# Nanobody recognition of a Flavobacterium DUF306 protein

The target was a DUF306 domain-containing protein from Flavobacterium.

Target sequence: MTETPTQNINRVWMLVEFKDYKKEFFVEKKAFLDMTNSERASSKMGCNNLSFSYSINDSKSIQFSQGIATRMYCDDAMKLENDFLNEIPSIKNYKVEGHFLTLTSSNGEKMVFVAQDWD

Starting nanobody, numbered sequentially along the chain: QVQLQESGGGLVQPGGSLRLSCAASGFTLSDYGMYWVRQAPEKGLEWVSTILSIGDTTYYKDSVKGRFTVSRDNAKNTLYLQMNSLKPEDAAQYYCARISDYGDDIEYRGQGTQVTVSS

A model of the two together, with the target as the first chain:
């Protein structure tokens, strides 16, 4: 029980690094990934409400479902949302380092988040 | 046993530069995220910068961004903080710290090195 890595991950994660987007854009969109539920994640990248299931396979491995999204259209946020939705199913590894979460895809692409509740 | 030893502090004029070193023993530095933190008299511990284990990704407190650079040399098992354009408000005891994998922010830190900036 005391050795489960999933306890570190069950937080709300604010996106700070993904592809070539600037951090200011993530802040403007309040881009987040909510993993407070141990089996379901929710997200908003500035437009639709996104929903995923996920599972932790061991101390390093994670799998997400394809996302389910609401059906709004947003000119300014659709590229980020689509990039995120396209990347999430290919995530295979996670690492929590204090208040930072790194998700890594099978092709080596990374997403980095910071915990919303970090003082 | 895990040990961290900071060095390279000293007295510098405003606008000057210092390079802090953090020698790690008892663990492989590249396997862990690391922080630089600092503490000024009568103040709490203040986060300065992060370097993550994955991709050597770096983050900085806004007030030092553009002036400070964190890096590491894995062959020497040593973390560095290059501090340029130093200001009086940067004066503090500086510590390197290993980031916890299990919920606590900092697992280990060294004894620190003093940086003094005098006009």
């Amino acid at each position: 029980m005391t050795e489960t890595p999933t306890q570190n991950i069950n937080r709300v994660w604010m996106l700070v690094e993904f592809k070539d987007y600037k951090k200011e854009f993530f802040v403007e969109k309040k881009a987040f990934l909510d993993m407070t539920n141990s089996e379901r994640a929710s997200s908003k990248m500035g437009c639709n409400n996104l929903s995923f299931s996920y599972s932790i396979n061991d101390s390093k491995s994670i799998q997400f479902s394809q996302g389910i999204a609401t059906r709004m259209y947003c000119d300014d946020a659709m590229k980020l949302e689509n990039d995120f939705l396209n990347e999430i199913p290919s995530i295979k590894n996670y690492k929590v380092e204090g208040h930072f979460l790194t998700l890594t895809s099978s092709n080596g692409e990374k997403m980095v988040f910071v915990a919303q509740d970090w003082d | 046993q895990v040990q961290l030893q900071e060095s390279g502090g000293g007295l510098v004029q405003p606008g000057g530069s210092l390079r802090l070193s953090c020698a790690a023993s008892g663990f492989t530095l590249s396997d862990y995220g690391m922080y630089w933190v600092r503490q000024a008299p009568e103040k709490g511990l203040e986060w300065v910068s992060t370097i993550l284990s994955i991709g050597d990704t770096t983050y900085y407190k806004d007030s030092v961004k553009g002036r400070f650079t964190v890096s590491r040399d894995n062959a020497k098992n040593t973390l560095y903080l290059q501090m340029n354009s130093l200001k009086p408000e940067d004066a503090a005891q500086y510590y390197c710290a290993r980031i916890s994998d299990y919920g606590d922010d900092i697992e280990y830190r060294g004894q620190g090195t003093q940086v003094t900036v005098s006009s």

The structures and binding outcomes described here were computed predictions, and none was measured in an experiment.

## CDR1, CDR2 and the target surface around E97

The first design carried the binder mutation L52->F and was predicted to grip the target far more loosely than the starting nanobody. L52, in CDR2, had rested against target E97 and F100, both in strands. With phenylalanine there, the binder could not be placed on the target with confidence. An aromatic ring can be a good partner for another ring such as F100, but it is broader and less pliable than leucine, and it may not have fitted the space. The starting nanobody remained the parent sequence, meaning the best design so far and the basis for the next.

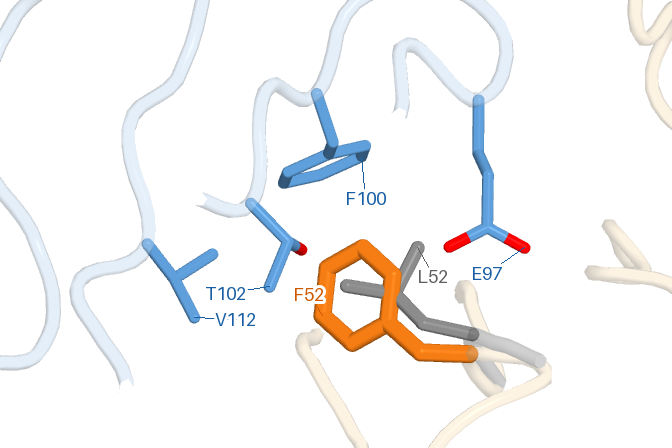
Binder mutation L52->F beside target E97, F100, T102 and V112, with the old side chain in gray, the new one in orange and the target residues in blue. Throughout, dashed lines are the polar contacts of just the one model drawn; some don't hold up in repeat predictions, and the text doesn't count them.

When Y32->L was applied to the binder, predicted binding went down sharply. Y32, in CDR1, had only grazed target E97, yet the leucine variant had no reliable bound arrangement. So slight a contact did not explain the loss. The tyrosine may have supported the shape of CDR1, in which its neighbors D31 and G33 made backbone hydrogen bonds to target K95 and E97, respectively.

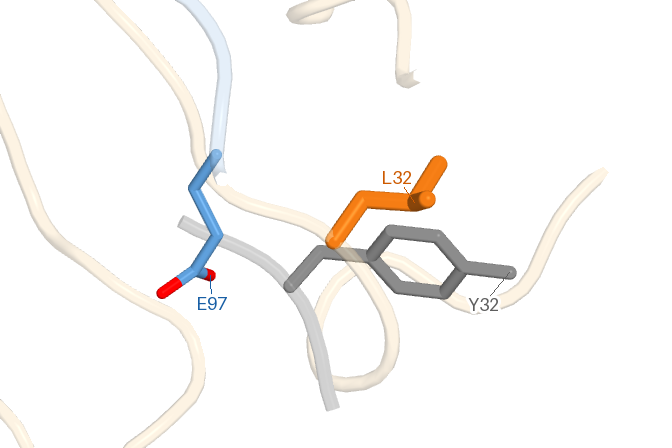
Binder mutation Y32->L with target E97.

For I54->P, the computed binding verdict was strongly unfavorable. I54, in CDR2, had lain against target K95 and T102, whereas the proline variant settled into no dependable position. Isoleucine can cover the hydrocarbon portions of lysine and threonine. Proline has a shorter reach, restricts the backbone and lacks an amide hydrogen, so it could have disturbed both the packing and the turn of the loop.

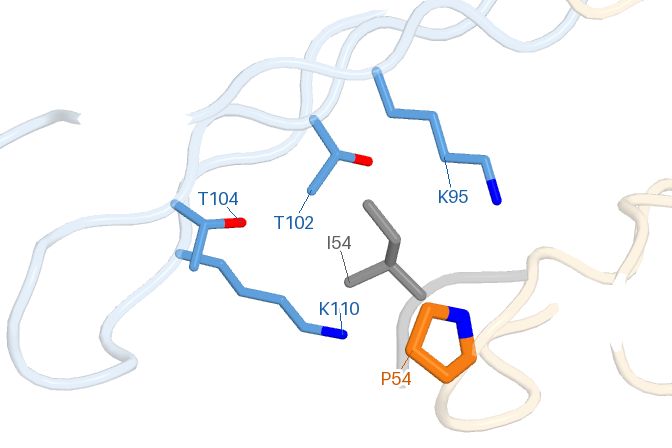
Binder mutation I54->P near target K95, T102, T104 and K110.

Predicted affinity for the target after L52->Y was greatly reduced. The fit of leucine against target E97 and F100 gave way to an uncertain complex. Tyrosine offered a hydroxyl that could in principle bond to glutamate, but it fared poorly just as phenylalanine had, which suggested that an aromatic ring was the wrong shape for this site.

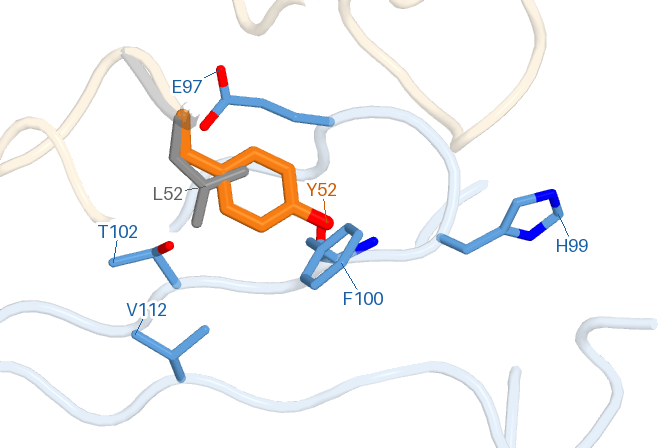
Binder mutation L52->Y, laid onto the pose of the parent sequence, with target E97, H99, F100, T102 and V112.

Once G33->M was made, the modelled interaction with the target was severely undermined. The backbone of G33, in CDR1, had formed a hydrogen bond to target E97, and no trustworthy contacts could be assigned to the methionine. Glycine lets a main chain approach its partner closely, so a long side chain plausibly obstructed that approach or changed the shape of the loop.

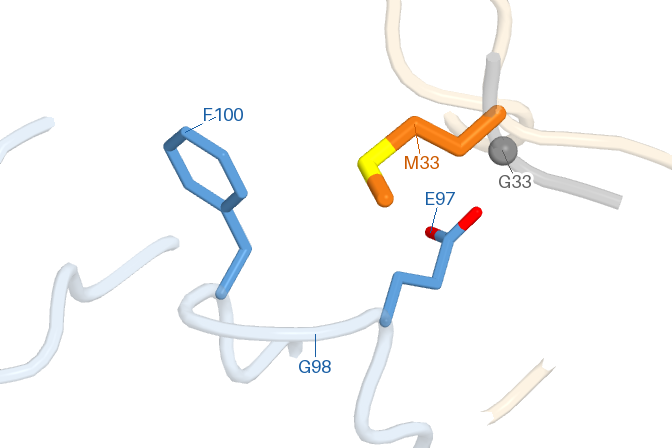
Binder mutation G33->M beside target E97, G98 and F100.

With T50->N/S100->T/Y102->F, the binder was expected to hold the target more loosely than the parent sequence did. T50, in CDR2, had packed against target F100. In CDR3, binder S100 had only brushed target E97 and G98, and binder Y102 had made no lasting contact. The placement of the mutant was uncertain. Exchanging the methyl-bearing threonine for a polar amide beside an aromatic ring was one possible cause, but the effects of the three mutations could not be separated.

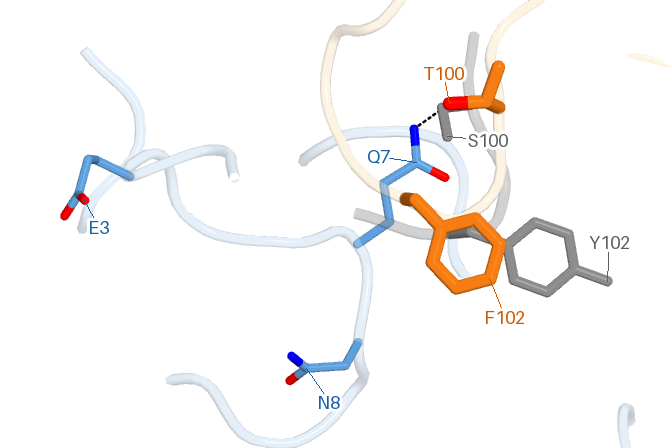
Binder mutations S100->T/Y102->F with target E3, Q7 and N8.

When L52->D was introduced, computed binding fell steeply, and again no convincing complex emerged. Aspartate put a negative charge where leucine had met the acidic target E97, and it offered little nonpolar surface to target F100. Taken with the aromatic substitutions, this suggested that the position needed both the hydrophobicity and the shape of leucine.

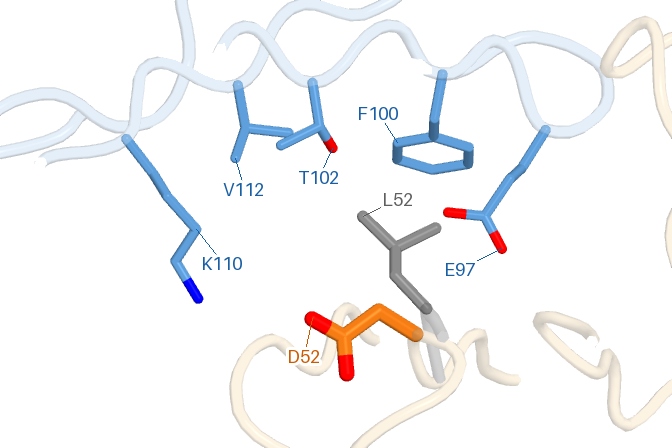
Binder mutation L52->D, laid onto the pose of the parent sequence, with target E97, F100, T102, K110 and V112.

## CDR2 beside target E17 and K110

For T57->S, the predicted binding verdict was favorable. T57 had made only glancing contact with target E17 and K110, whereas serine formed hydrogen bonds to both. Each side chain carries a hydroxyl, which can donate a hydrogen bond to glutamate and accept one from lysine. Removing the methyl group probably freed the hydroxyl to turn toward these charged partners. This design became the parent sequence.

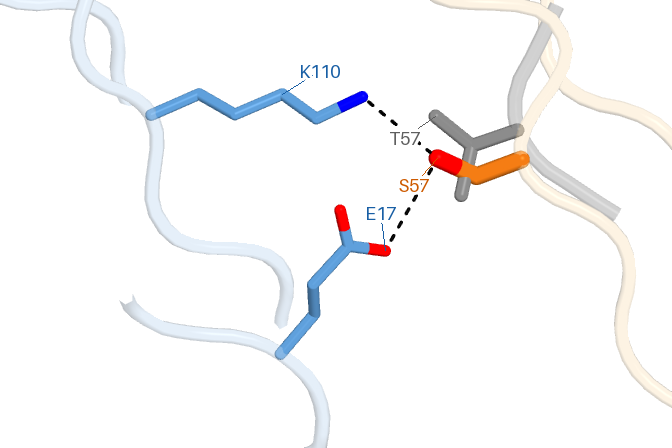
Binder mutation T57->S with target E17 and K110.

## CDR3 and the target loop at G98 and H99

Modelled affinity after D101->Y was reduced relative to the new parent sequence. D101, in CDR3, had lightly touched target V96, and tyrosine only skimmed target V96 and S59. The mutation thus removed a small charged group and added a large ring that apparently found no surface to settle on, although such faint contacts gave no firm explanation for the decline.

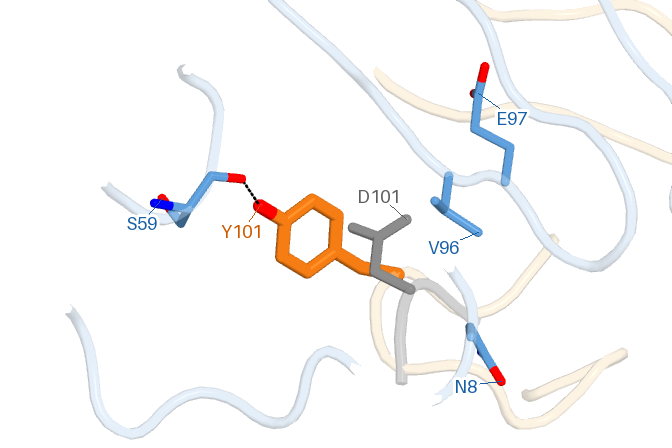
Binder mutation D101->Y near target N8, S59, V96 and E97.

Once I99->K/G103->Q/D105->L was made in CDR3, the predicted interaction was preserved at about the level of the parent sequence. Binder I99 had leaned on target E97, while lysine made only marginal contact with target G98, H99 and W118. Glutamine at 103 lost a faint contact with target N8, and leucine at 105 gave up the hydrogen bond from aspartate to target H99. Elsewhere, binder Y35 gained a hydrogen bond to the backbone of target E97, which may have offset these losses. The mutations were not carried forward.

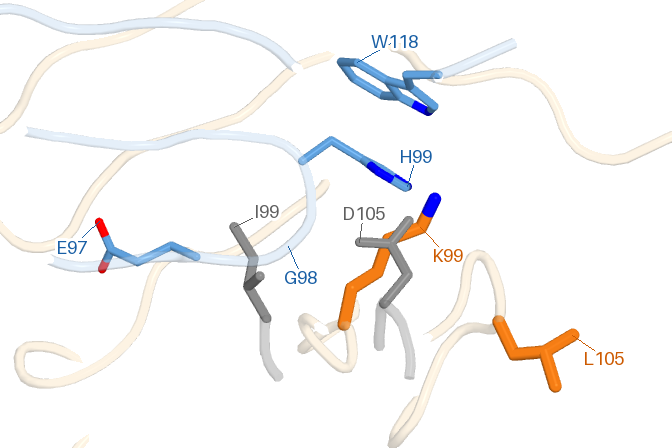
Binder mutations I99->K/D105->L with target E97, G98, H99 and W118.

With I99->V alone, the binder was predicted to grip the target about as tightly as the parent sequence did. Isoleucine had packed against target E97, and valine lay against both E97 and G98. Valine is one carbon smaller but keeps the branched, nonpolar character, and in this loop the two seemed interchangeable. The added contact brought no clear advantage, so the parent sequence kept I99.

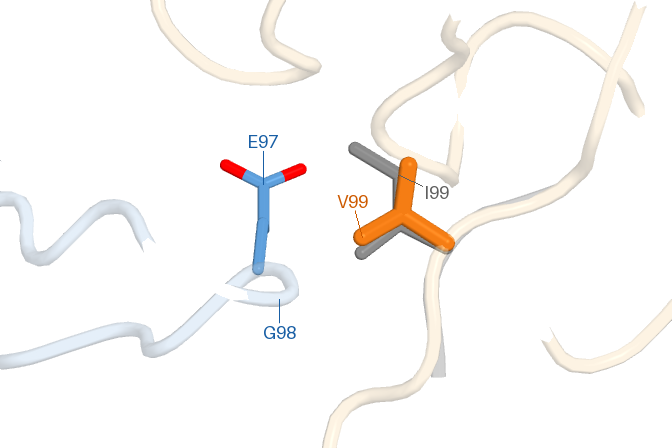
Binder mutation I99->V beside target E97 and G98.

When G103->S/D104->G/D105->E was applied to CDR3, predicted binding went up. Serine at 103 grazed target N8, much as glycine had. The hydrogen bond to target H99, however, changed hands. D105 had supplied it before, while D104 had no stable contact. Now the backbone of G104 supplied it, and E105 had no regular partner. Glycine allows backbone angles that other residues disfavor, and it may have let the loop bring its main chain up to the histidine. No mutation was tested alone, so the gain belonged to the set, which entered the parent sequence alongside S57.

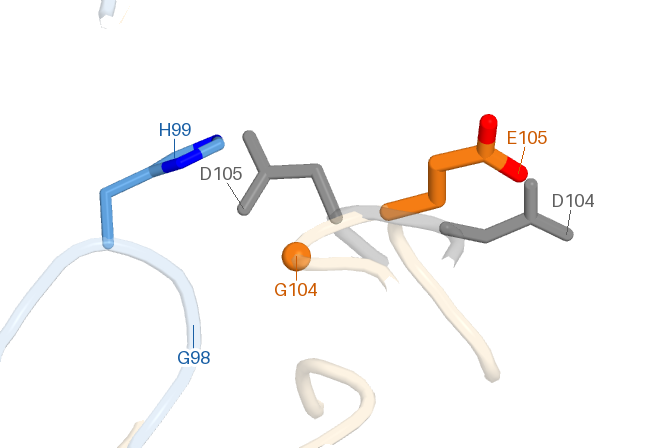
Binder mutations D104->G/D105->E with target G98 and H99, the earlier binder laid onto the new pose.

## The binder loops along target K95 to H99

For G33->S/I54->P/E107->L, which touched all three CDRs, the computed verdict on binding was heavily unfavorable. In the parent sequence, the backbone of G33 bonded to target E97, while I54 rested on target K95 and T102 and made a backbone hydrogen bond to target K110. Binder E107 had no persistent contact. The mutant could not be positioned reliably. I54->P had already been very damaging alone in the starting nanobody and may have sufficed here, leaving the effects of the other two mutations unknown.

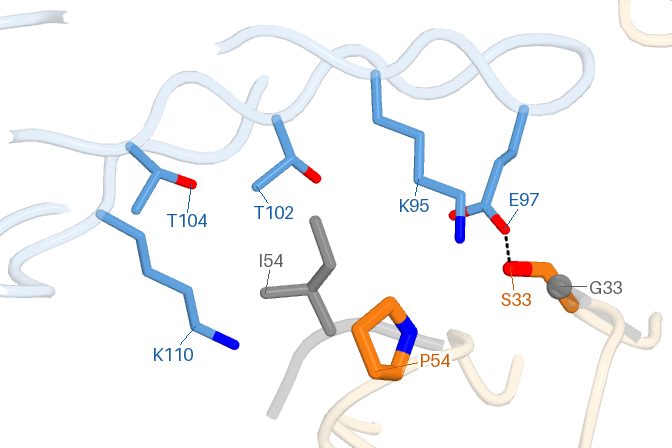
Binder mutations G33->S/I54->P with target K95, E97, T102, T104 and K110.

Predicted affinity after I99->V, now made in the parent sequence bearing S103, G104 and E105, was improved. Isoleucine and valine both sat against target G98, so the contacts did not account for the gain. The same mutation had been neutral earlier, when I99 lay against target E97. The altered CDR3 may have sat differently on the target, in a way that suited a smaller side chain. V99 was carried forward, an example of a mutation whose value depended on the surrounding sequence.

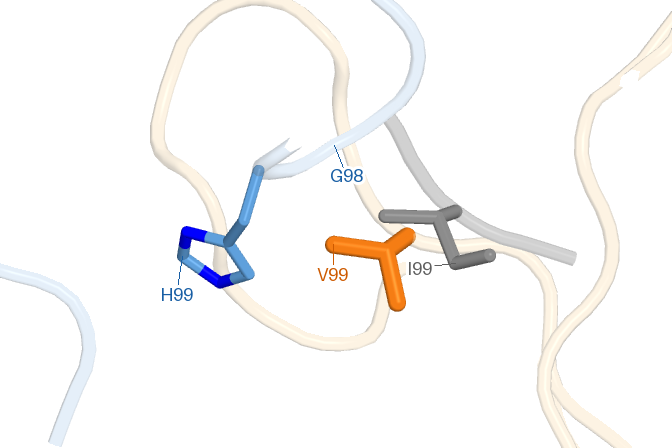
Binder mutation I99->V beside target G98 and H99.

Once D101->N was made, the modelled interaction stayed about as strong as in the parent sequence. By this stage D101 was closely engaged: its main chain bonded to the main chain of target N8, and it packed against target V96 and formed a hydrogen bond to the backbone of target G98. Asparagine kept all of these and added a hydrogen bond to the backbone of V96. The two residues are nearly the same shape, so compact size and hydrogen bonding appeared to matter more than charge. D101 was retained.

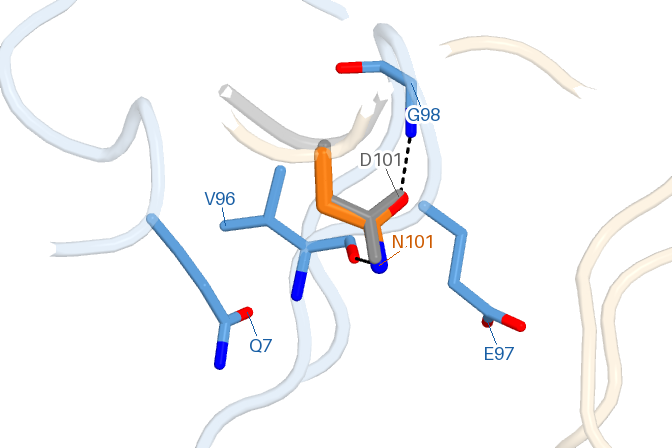
Binder mutation D101->N with target Q7, V96, E97 and G98.

With D101->Y in this same parent sequence, the binder was expected to grip the target far more loosely. Tyrosine lay across target K95, V96 and E97, but the hydrogen bonds to target N8 and G98 disappeared, as did the one from binder G104 to target H99. New packing of binder L52 on target V112 and of binder Y102 on target T4 did not compensate. The ring probably displaced CDR3 from its polar contacts. The penalty was larger than for the earlier D101->Y, perhaps because the position now had more to lose.

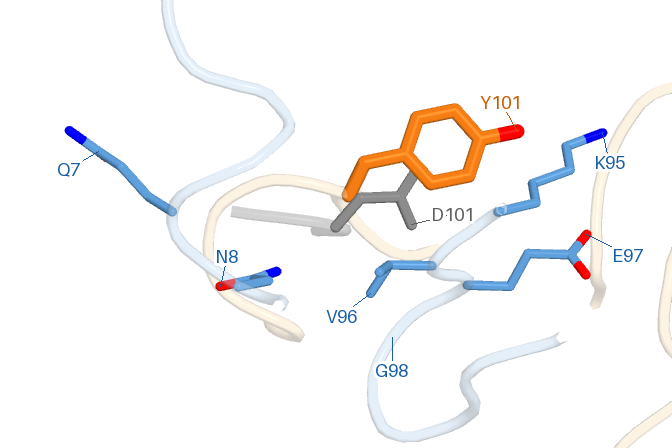
Binder mutation D101->Y near target Q7, N8, K95, V96, E97 and G98.

## CDR2 around target F100

When T50->Y was applied to the binder, computed binding dropped a long way. Threonine had rested against target F100. Tyrosine kept that contact and also reached target E97, both packing against it and forming a hydrogen bond. Elsewhere, however, binder Y35 lost its packing on target F100, binder L52 came away from target E97, and the main-chain bond between binder D101 and target N8 was broken. The larger residue seemed to act as a wedge, gaining contacts of its own at the expense of the wider interface.

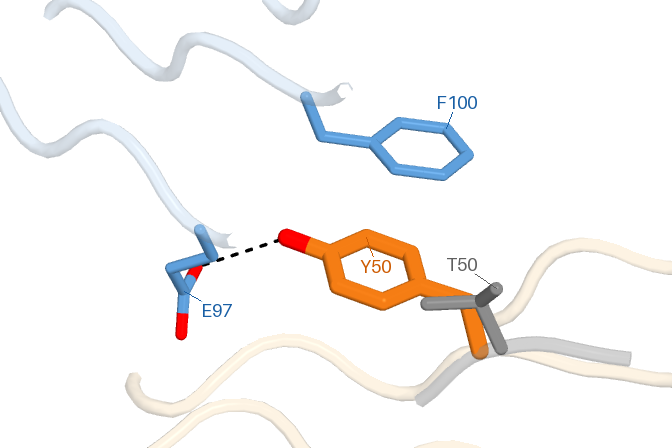
Binder mutation T50->Y beside target E97 and F100.

For Y59->I, the predicted binding verdict was neutral. Binder Y59, in CDR2, had spread over target V16, F100 and V112 and formed a hydrogen bond to target E17. Isoleucine kept only the contact with F100, while the binder's framework residue W47 gained packing on that same ring. This may have compensated for the shorter reach of isoleucine, so that a well-connected residue proved replaceable. The parent sequence kept Y59.

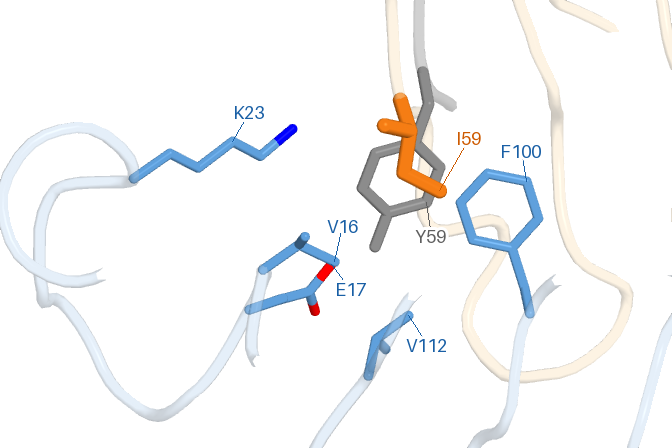
Binder mutation Y59->I with target V16, E17, K23, F100 and V112.

## The interface as a whole

The best design overall carried T57->S/I99->V/G103->S/D104->G/D105->E. It was predicted to bind far better than the starting nanobody, and its interface was modelled with confidence.

Final sequence: QVQLQESGGGLVQPGGSLRLSCAASGFTLSDYGMYWVRQAPEKGLEWVSTILSIGDSTYYKDSVKGRFTVSRDNAKNTLYLQMNSLKPEDAAQYYCARVSDYSGEIEYRGQGTQVTVSS

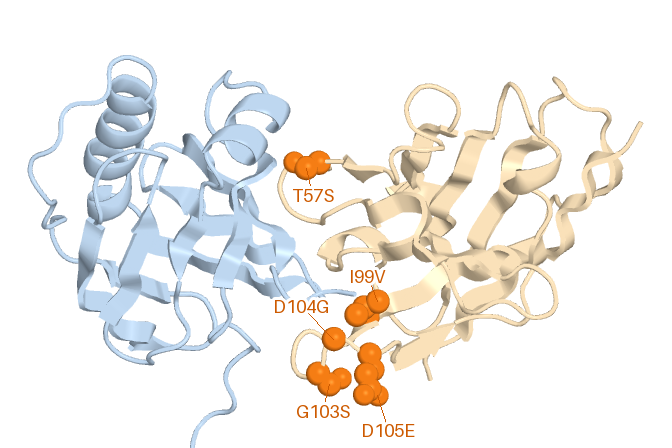
The whole final complex, with the target in pale blue, the binder in pale orange and the side chains that differ from the start as orange spheres.

The predictions favored a binder that met the target stretch from K95 to F100 with close hydrogen bonding and snug nonpolar packing. Target K95 and E97 were held by the backbones of binder D31 and G33 and by S53, while binder Y35 bonded to the target backbone at E97 and H99. Binder Y35, T50, L52 and Y59 surrounded target F100, and Y35 and W47 lay against target W118. In this core the preferred binder residues were glycine at 33, a compact threonine at 50, leucine at 52 and isoleucine at 54, with tyrosine kept at 32. Position 59 accepted either tyrosine or isoleucine.

Around that core, the predictions favored small residues: serine at 57 to bond with target K110, valine at 99 together with the S103, G104 and E105 segment, and aspartate or asparagine at 101. In this arrangement CDR3 bonded to target N8, G98 and H99 and laid binder Y102 against target P5, T6 and Q7. The changes to avoid were aromatic rings at binder positions 50, 52 and 101, a negative charge at 52, leucine at 32, a long side chain at 33 and proline at 54.